# Mutating a minibinder against a thioredoxin-dependent peroxiredoxin

The target is a thioredoxin-dependent peroxiredoxin from Digenea.

Target sequence: MLRSILSTAPNFTGECVHNGTKTTVESAYFTGKYTIILFYPSNFVQCTAEELLALDQSLSEFERLNCTLLAITPDSIESQIAWYRAPLESNGLGGGVRFPLLSDKSFSVCRAYGVLREDKGVPLRSLFILDPLQKIRVVLSMDIGIMYDISEILRIIKYLTDLDNRASQNAAKQV

Starting binder: LLELLRRRNPSFRTPRRARDGEARPAEVEVDPAFSPEEILRILRMVRRAMGGPVIVTVNGEELELND

Here is the predicted structure of the unmutated complex.
Amino acid sequence: MLRSILSTAPNFTGECVHNGTKTTVESAYFTGKYTIILFYPSNFVQCTAEELLALDQSLSEFERLNCTLLAITPDSIESQIAWYRAPLESNGLGGGVRFPLLSDKSFSVCRAYGVLREDKGVPLRSLFILDPLQKIRVVLSMDIGIMYDISEILRIIKYLTDLDNRASQNAAKQV
Amino acid sequence: LLELLRRRNPSFRTPRRARDGEARPAEVEVDPAFSPEEILRILRMVRRAMGGPVIVTVNGEELELND
């Protein structure tokens, strides 16, 4: 469904785990920032936990680039809370992820973003980069694989911010 | 842009449909304002993560990288 670069990303609202508590997140909260949305098939997969923890270790670098993070899976909010609290040794997050973990139990967000594998009942492992106007600028998707290189993700965000800054400056000069 | 990508890596091919039972190729879609150098670097990162073929889509056209 949504593989259209430069289209406005679908809106959503849902329950998440954020900073150890259950809360509600709305996509409108991310306006004005770059946003990375990671869709993953299920909690308690070692590769997924390692990737989220690695992203969190670089959270201050993302914030310096005006970029926020969000992870989305169709597991229940109760499963998200349990995963958040579970020890690292059990492929849990050990309370270590500070960005929101949204529960998409209804599949509404996964389906709206076009990543739901209807035959499998889980999303493709996918990464979306949205700009401050919530336009989709990058989509990466795959089945199961090894973790993305987080330094390369940071480099993509930096590249995109530089690209947008140059575009804004050029438009101002050509008025 | 597709022409510049093909010049940078002649191994790009037109994608074929995956047969039943074959692993899905990884997919990359980016803003067409990205430079070819940046697109190729993203494709290499995704290939390392997936370990298989990658399809890139730019302006609705698809190329497959198998190298």

All structures and outcomes here are computed predictions, untested by experiment.

## Mutant 1

Q: What do the binder mutations p.Leu4Arg and p.Glu27Arg do?

A: The mutant ranks higher than the start, and both mutations are kept. Arg4, in the first helix, makes no lasting target contact, while Arg27, in the first strand, retains the backbone hydrogen bond to target Ser141. Binder Glu29 gains a salt bridge to target Arg3 and packing against Val139. Neither mutation can be credited alone.

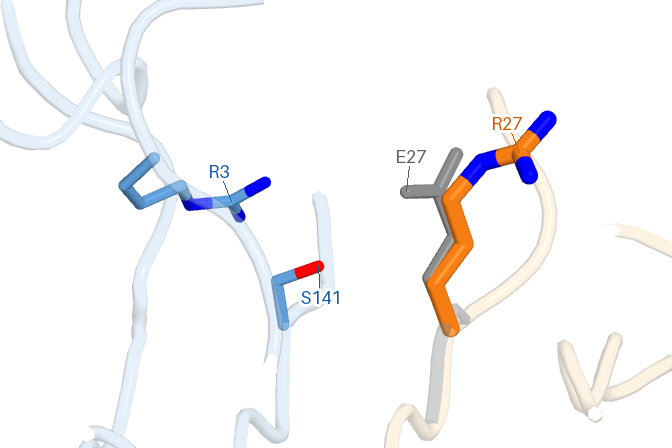
Binder p.Glu27Arg with target Arg3 and Ser141, showing the old side chain gray, the new orange and target residues blue. The close-ups each come from a single predicted structure, whose polar contacts are dashed; the text counts only contacts that most of the models share.

## Mutant 2

Q: How do p.Ala26Leu, p.Glu38Asp and p.Met45His fare?

A: They rank far lower than the best design so far, and the binder cannot be placed reliably. Previously, strand residue Ala26 touched target Met142. In the second helix, Glu38 paired with target Arg155, and Met45 lay against target Glu152 and Ile153. Disturbing any of these could be responsible.

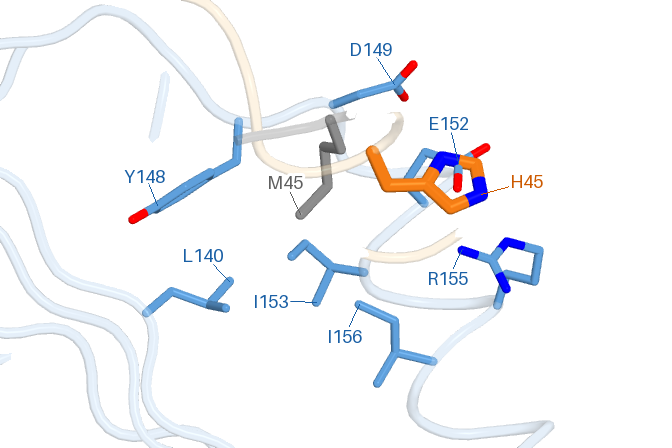
Binder p.Met45His, overlaid on the earlier pose, with target Glu152 and Ile153.

## Mutant 3

Q: What happens with p.Met45Glu alone?

A: Binding is predicted to be far weaker, with no dependable pose. A negative charge replaces a flexible, nonpolar side chain beside target Glu152 and Ile153, plausibly sacrificing packing and adding repulsion.

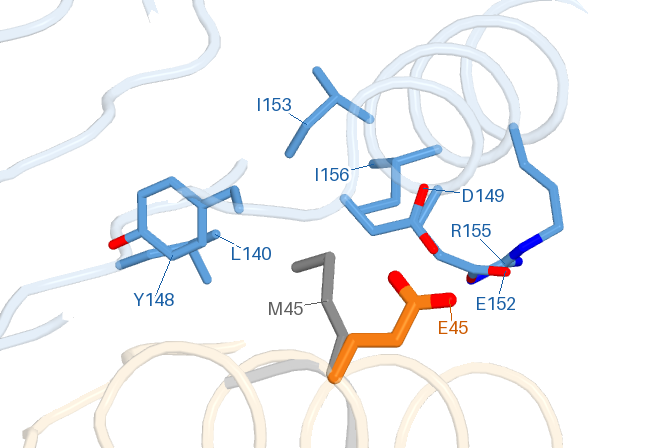
Binder p.Met45Glu, overlaid on the earlier pose, with target Asp149, Glu152 and Ile153.

## Mutant 4

Q: What follows from p.Asp31Ala with p.Met45Tyr?

A: The pair is predicted to weaken binding. Loop residue 31 keeps its backbone hydrogen bond to target Arg137 but loses their salt bridge. Tyr45 leaves target Ile153 and hydrogen-bonds to the Asp149 backbone, while binder Arg41 loses its salt bridge to target Glu152. Either mutation could carry the cost.

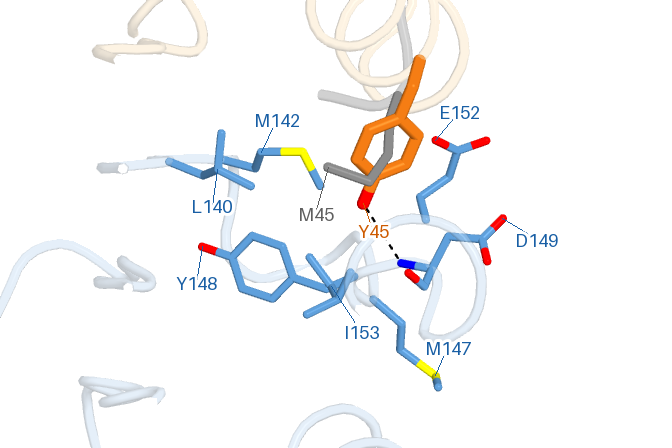
Binder p.Met45Tyr with target Asp149, Glu152 and Ile153.

## Mutant 5

Q: How does the design respond to p.Ala26Thr and p.Glu29Val in its strand?

A: It ranks far lower, and its placement becomes uncertain. Ala26 touched target Met142, while Glu29 paired with target Arg3 and rested against Ile5 and Val139. Valine cannot form that salt bridge, but the bulkier threonine may also matter.

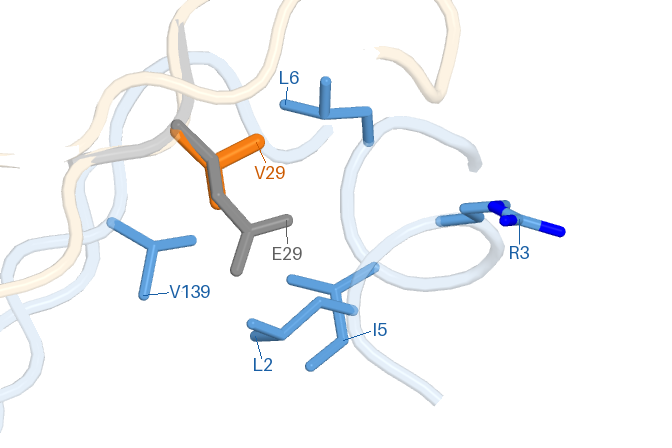
Binder p.Glu29Val with target Arg3, Ile5 and Val139.

## Mutant 6

Q: What does the charge reversal p.Glu29Arg do?

A: It is predicted to impair binding greatly. Arg29 still meets target Ile5 and Val139 and adds Leu2, but the salt bridge to Arg3 disappears. Farther away, binder Val46 leaves target Leu140, and binder Ala49 loses its backbone hydrogen bond to target Ile146. The cost may reflect this wider rearrangement.

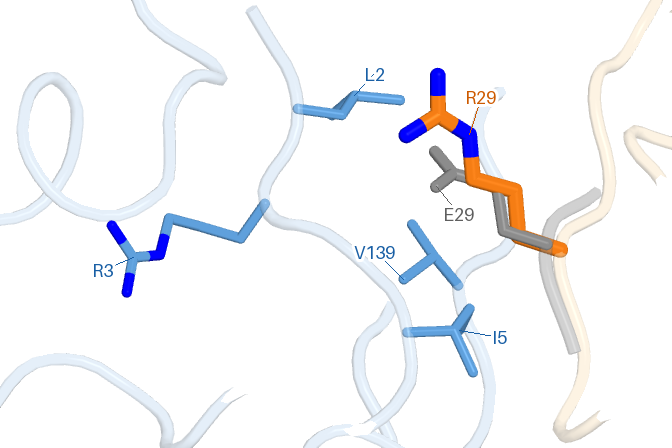
Binder p.Glu29Arg with target Leu2, Arg3, Ile5 and Val139.

## Mutant 7

Q: Where do p.Asp31Glu, p.Phe34Met and p.Met45Tyr leave the design?

A: It is expected to be a much weaker binder, with no convincing pose. The mutations alter three supports at once: Asp31's salt bridge to target Arg137, loop residue Phe34's contact with target Val138, Tyr159, Leu160 and Leu163, and Met45's packing. Their effects cannot be separated.

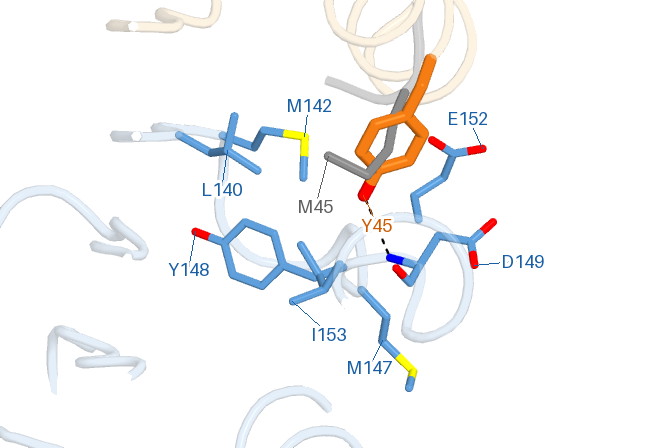
Binder p.Met45Tyr with target Tyr148, Glu152 and Ile153.

## Mutant 8

Q: What comes of p.Leu1Met, p.Phe34Leu and p.Met50His?

A: This mutant is predicted to bind more tightly and becomes the best design so far. His50, in the second helix, stays against target Met142 and adds a hydrogen bond to the Ile144 backbone. Leu34 retains only target Tyr159, and residue 1 still has no stable contact. The new hydrogen bond may help, but its contribution is not isolated.

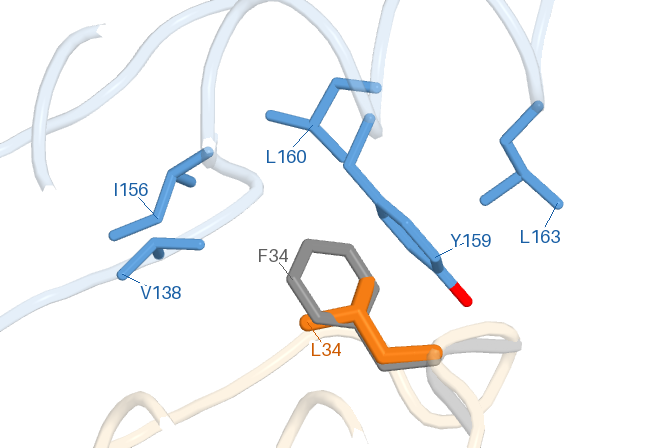
Binder p.Phe34Leu with target Val138, Tyr159, Leu160 and Leu163.

## Mutant 9

Q: What happens when p.Arg27Glu restores the original residue?

A: The ranking is essentially unchanged, so Arg27 stays. Either residue bonds to target Ser141 through its backbone, which probably explains the tolerance. Binder Glu29 loses its salt bridge to target Arg3, suggesting that this pairing is dispensable here.

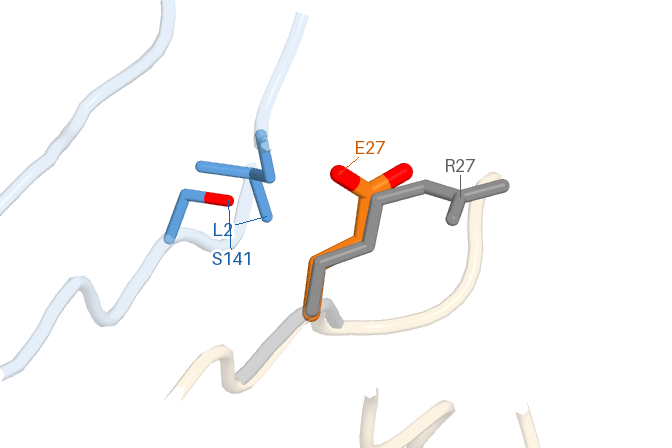
Binder p.Arg27Glu with target Leu2 and Ser141.

## Mutant 10

Q: How do p.Arg41Tyr and p.Val46Trp, both in the second helix, perform?

A: They are predicted to weaken binding sharply, leaving the pose unresolved. Tyrosine cannot reproduce Arg41's salt bridge to target Glu152, and tryptophan may be too large where Val46 met target Leu140.

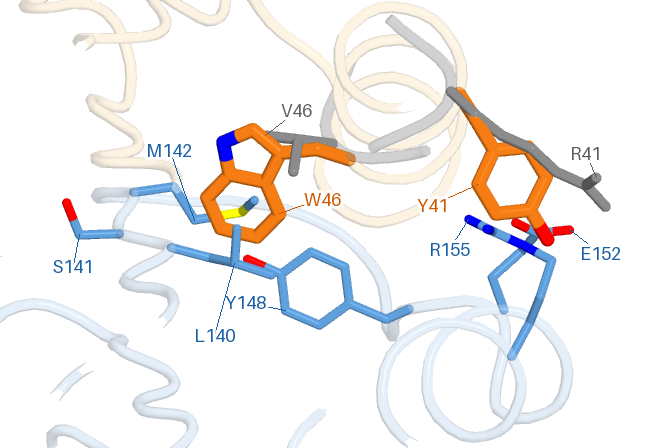
Binder p.Val46Trp and p.Arg41Tyr, overlaid on the earlier pose, with target Leu140 and Glu152.

## Mutant 11

Q: What is the effect of p.Ser35Leu, p.Ile42Ala and p.Met45Val?

A: The mutant ranks far lower and lacks a trustworthy pose. Ile42 covered target Ile156, and Met45 reached target Tyr148, Glu152 and Ile153, so shorter side chains may leave gaps. Loop residue Ser35 bonded to target Tyr159 through its backbone, making leucine's role less clear.

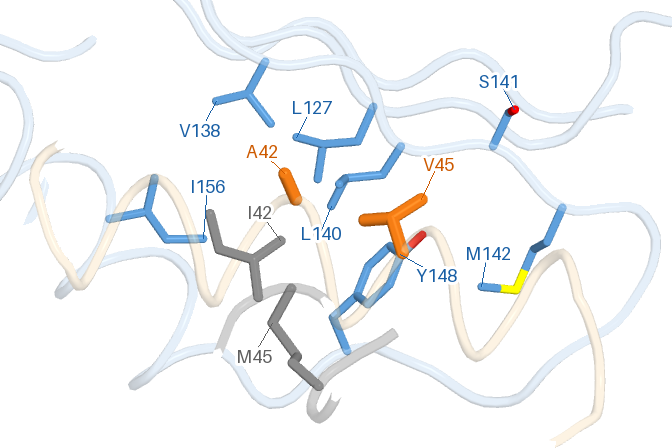
Binder p.Met45Val and p.Ile42Ala, overlaid on the earlier pose, with target Tyr148 and Ile156.

## Mutant 12

Q: What do p.Arg27Glu, p.Pro32Leu and p.His50Ile do together?

A: A much weaker binder is expected, with no clear placement. Since p.Arg27Glu alone is neutral, the other two are likelier causes. Isoleucine cannot make His50's hydrogen bond to target Ile144. Pro32 only grazed target Ile5 and Leu6, but its rigid ring may shape the binder's loop.

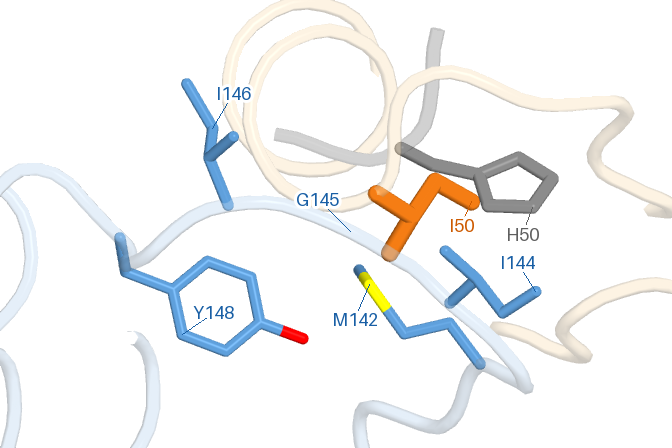
Binder p.His50Ile, overlaid on the earlier pose, with target Met142 and Ile144.

## Mutant 13

Q: How do p.Glu38Gln, p.Val46Phe and p.Arg48Met compare with the best design so far?

A: They rank far lower, and no reliable complex emerges. Glutamine removes the charge that paired with target Arg155, and phenylalanine adds bulk beside target Leu140. Arg48 only brushed target Ile146, though its replacement may contribute too.

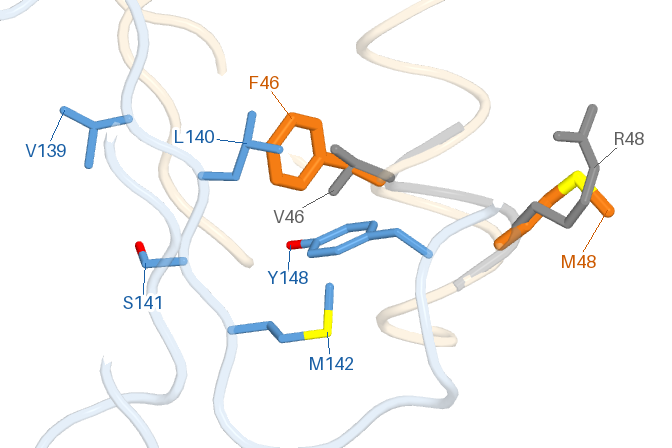
Binder p.Val46Phe and p.Arg48Met, overlaid on the earlier pose, with target Leu140 and Met142.

## Mutant 14

Q: What results from p.Val46Phe with p.Ala49His?

A: The mutant is predicted to bind far more weakly. Phe46 keeps target Leu140 and adds Met142 and Tyr148. His49 bonds to target Asp149 but gives up Ala49's backbone hydrogen bond to target Ile146, and binder His50 loses its bond to target Ile144. The added bulk may shift the helix along this target loop.

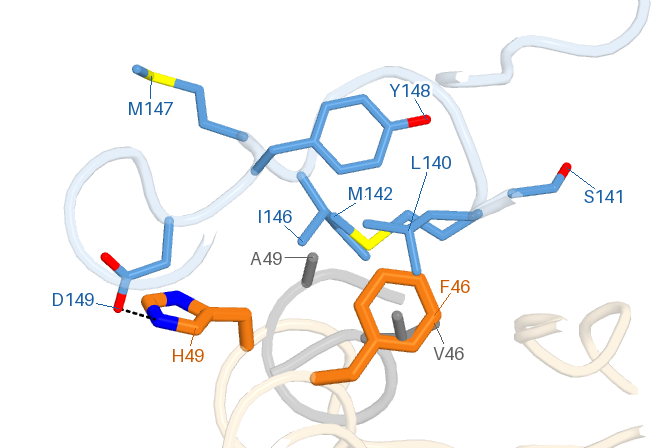
Binder p.Ala49His and p.Val46Phe with target Leu140, Ile146 and Asp149.

## Mutant 15

Q: What does p.Arg8Leu, in the first helix, do?

A: It is predicted to strengthen binding and is carried forward. Neither residue makes lasting contact with the target. Binder Met45 gains packing against target Ile156, but the contacts offer no direct explanation.

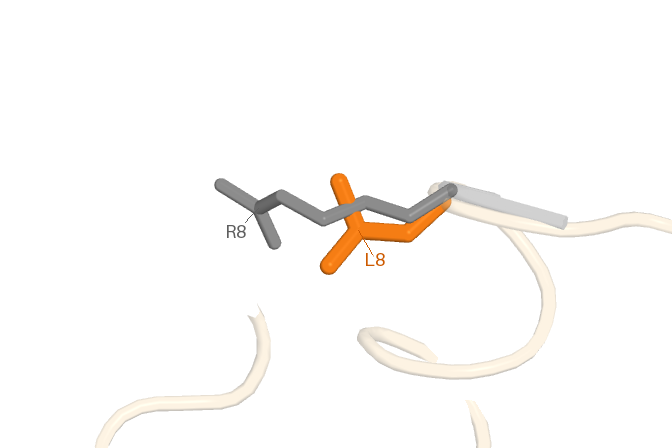
Binder p.Arg8Leu, with no target residue near enough to draw.

## Mutant 16

Q: How do p.Arg27Leu, p.Val30Glu and p.Leu34Tyr affect the design?

A: They are predicted to impair binding severely, and the pose is uncertain. Val30 lightly touched target Ile5, Arg137 and Val138, a partly nonpolar setting that may disfavor glutamate. Tyrosine adds bulk beside target Tyr159, while residue 27 bonded through its backbone. No single cause is established.

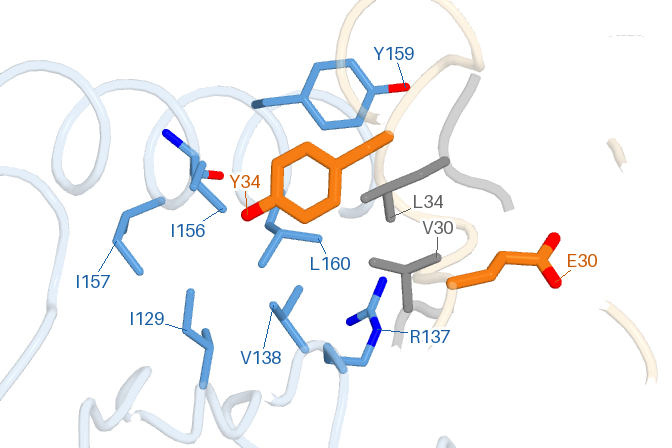
Binder p.Leu34Tyr and p.Val30Glu, overlaid on the earlier pose, with target Val138 and Tyr159.

## Mutant 17

Q: What happens with p.Arg24Val, p.Arg48His and p.Ala49Arg?

A: The mutant ranks lower. Arg49 gains a salt bridge to target Asp149 but loses alanine's backbone hydrogen bond to target Ile146 and its packing against Ile146 and Tyr148. Loop residue 24 leaves target Asp143, and residue 48 loses its faint contact. The new salt bridge apparently does not offset these losses.

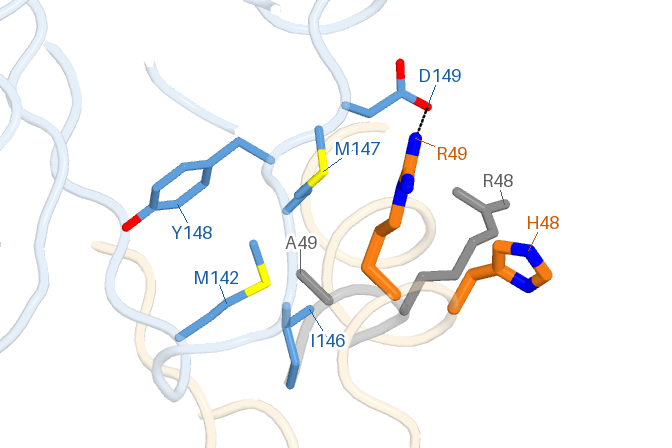
Binder p.Ala49Arg and p.Arg48His with target Ile146, Tyr148 and Asp149.

## What this target wants from a binder

The best design overall is mutant 15, which ranks far higher than the start and has a confidently predicted interface. It carries p.Leu1Met, p.Leu4Arg, p.Arg8Leu, p.Glu27Arg, p.Phe34Leu and p.Met50His.

Final binder: MLERLRRLNPSFRTPRRARDGEARPARVEVDPALSPEEILRILRMVRRAHGGPVIVTVNGEELELND

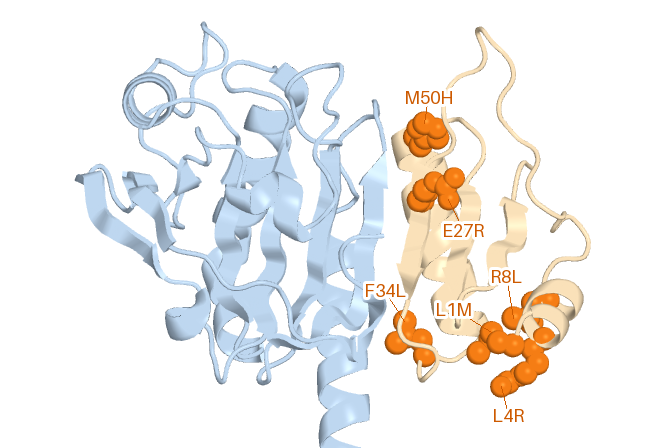
The final complex, with the target pale blue, the binder pale orange and side chains changed from the start as orange spheres.

The predictions favor backbone pairing of binder residues 27, 29 and 31 with target Ser141, Val139 and Arg137. Position 27 accepts either charge, while glutamate at 29 and aspartate at 31 sit near target arginines.

They also favor a helix with nonpolar Ile42, Met45 and Val46 against target Ile156, Tyr148 and Leu140, flanked by Glu38 and Arg41 pairing with target Arg155 and Glu152. Small Ala49 and hydrogen-bonding His50 suit the target loop at Ile144 to Ile146, and binder Leu34 covers target Tyr159.

The predictions argue most clearly against glutamate at binder position 45 and arginine at 29, each tested alone. Bulky residues at 46 or 49 and shorter ones at 42 and 45 also look unfavorable, although that evidence comes only from combined mutations.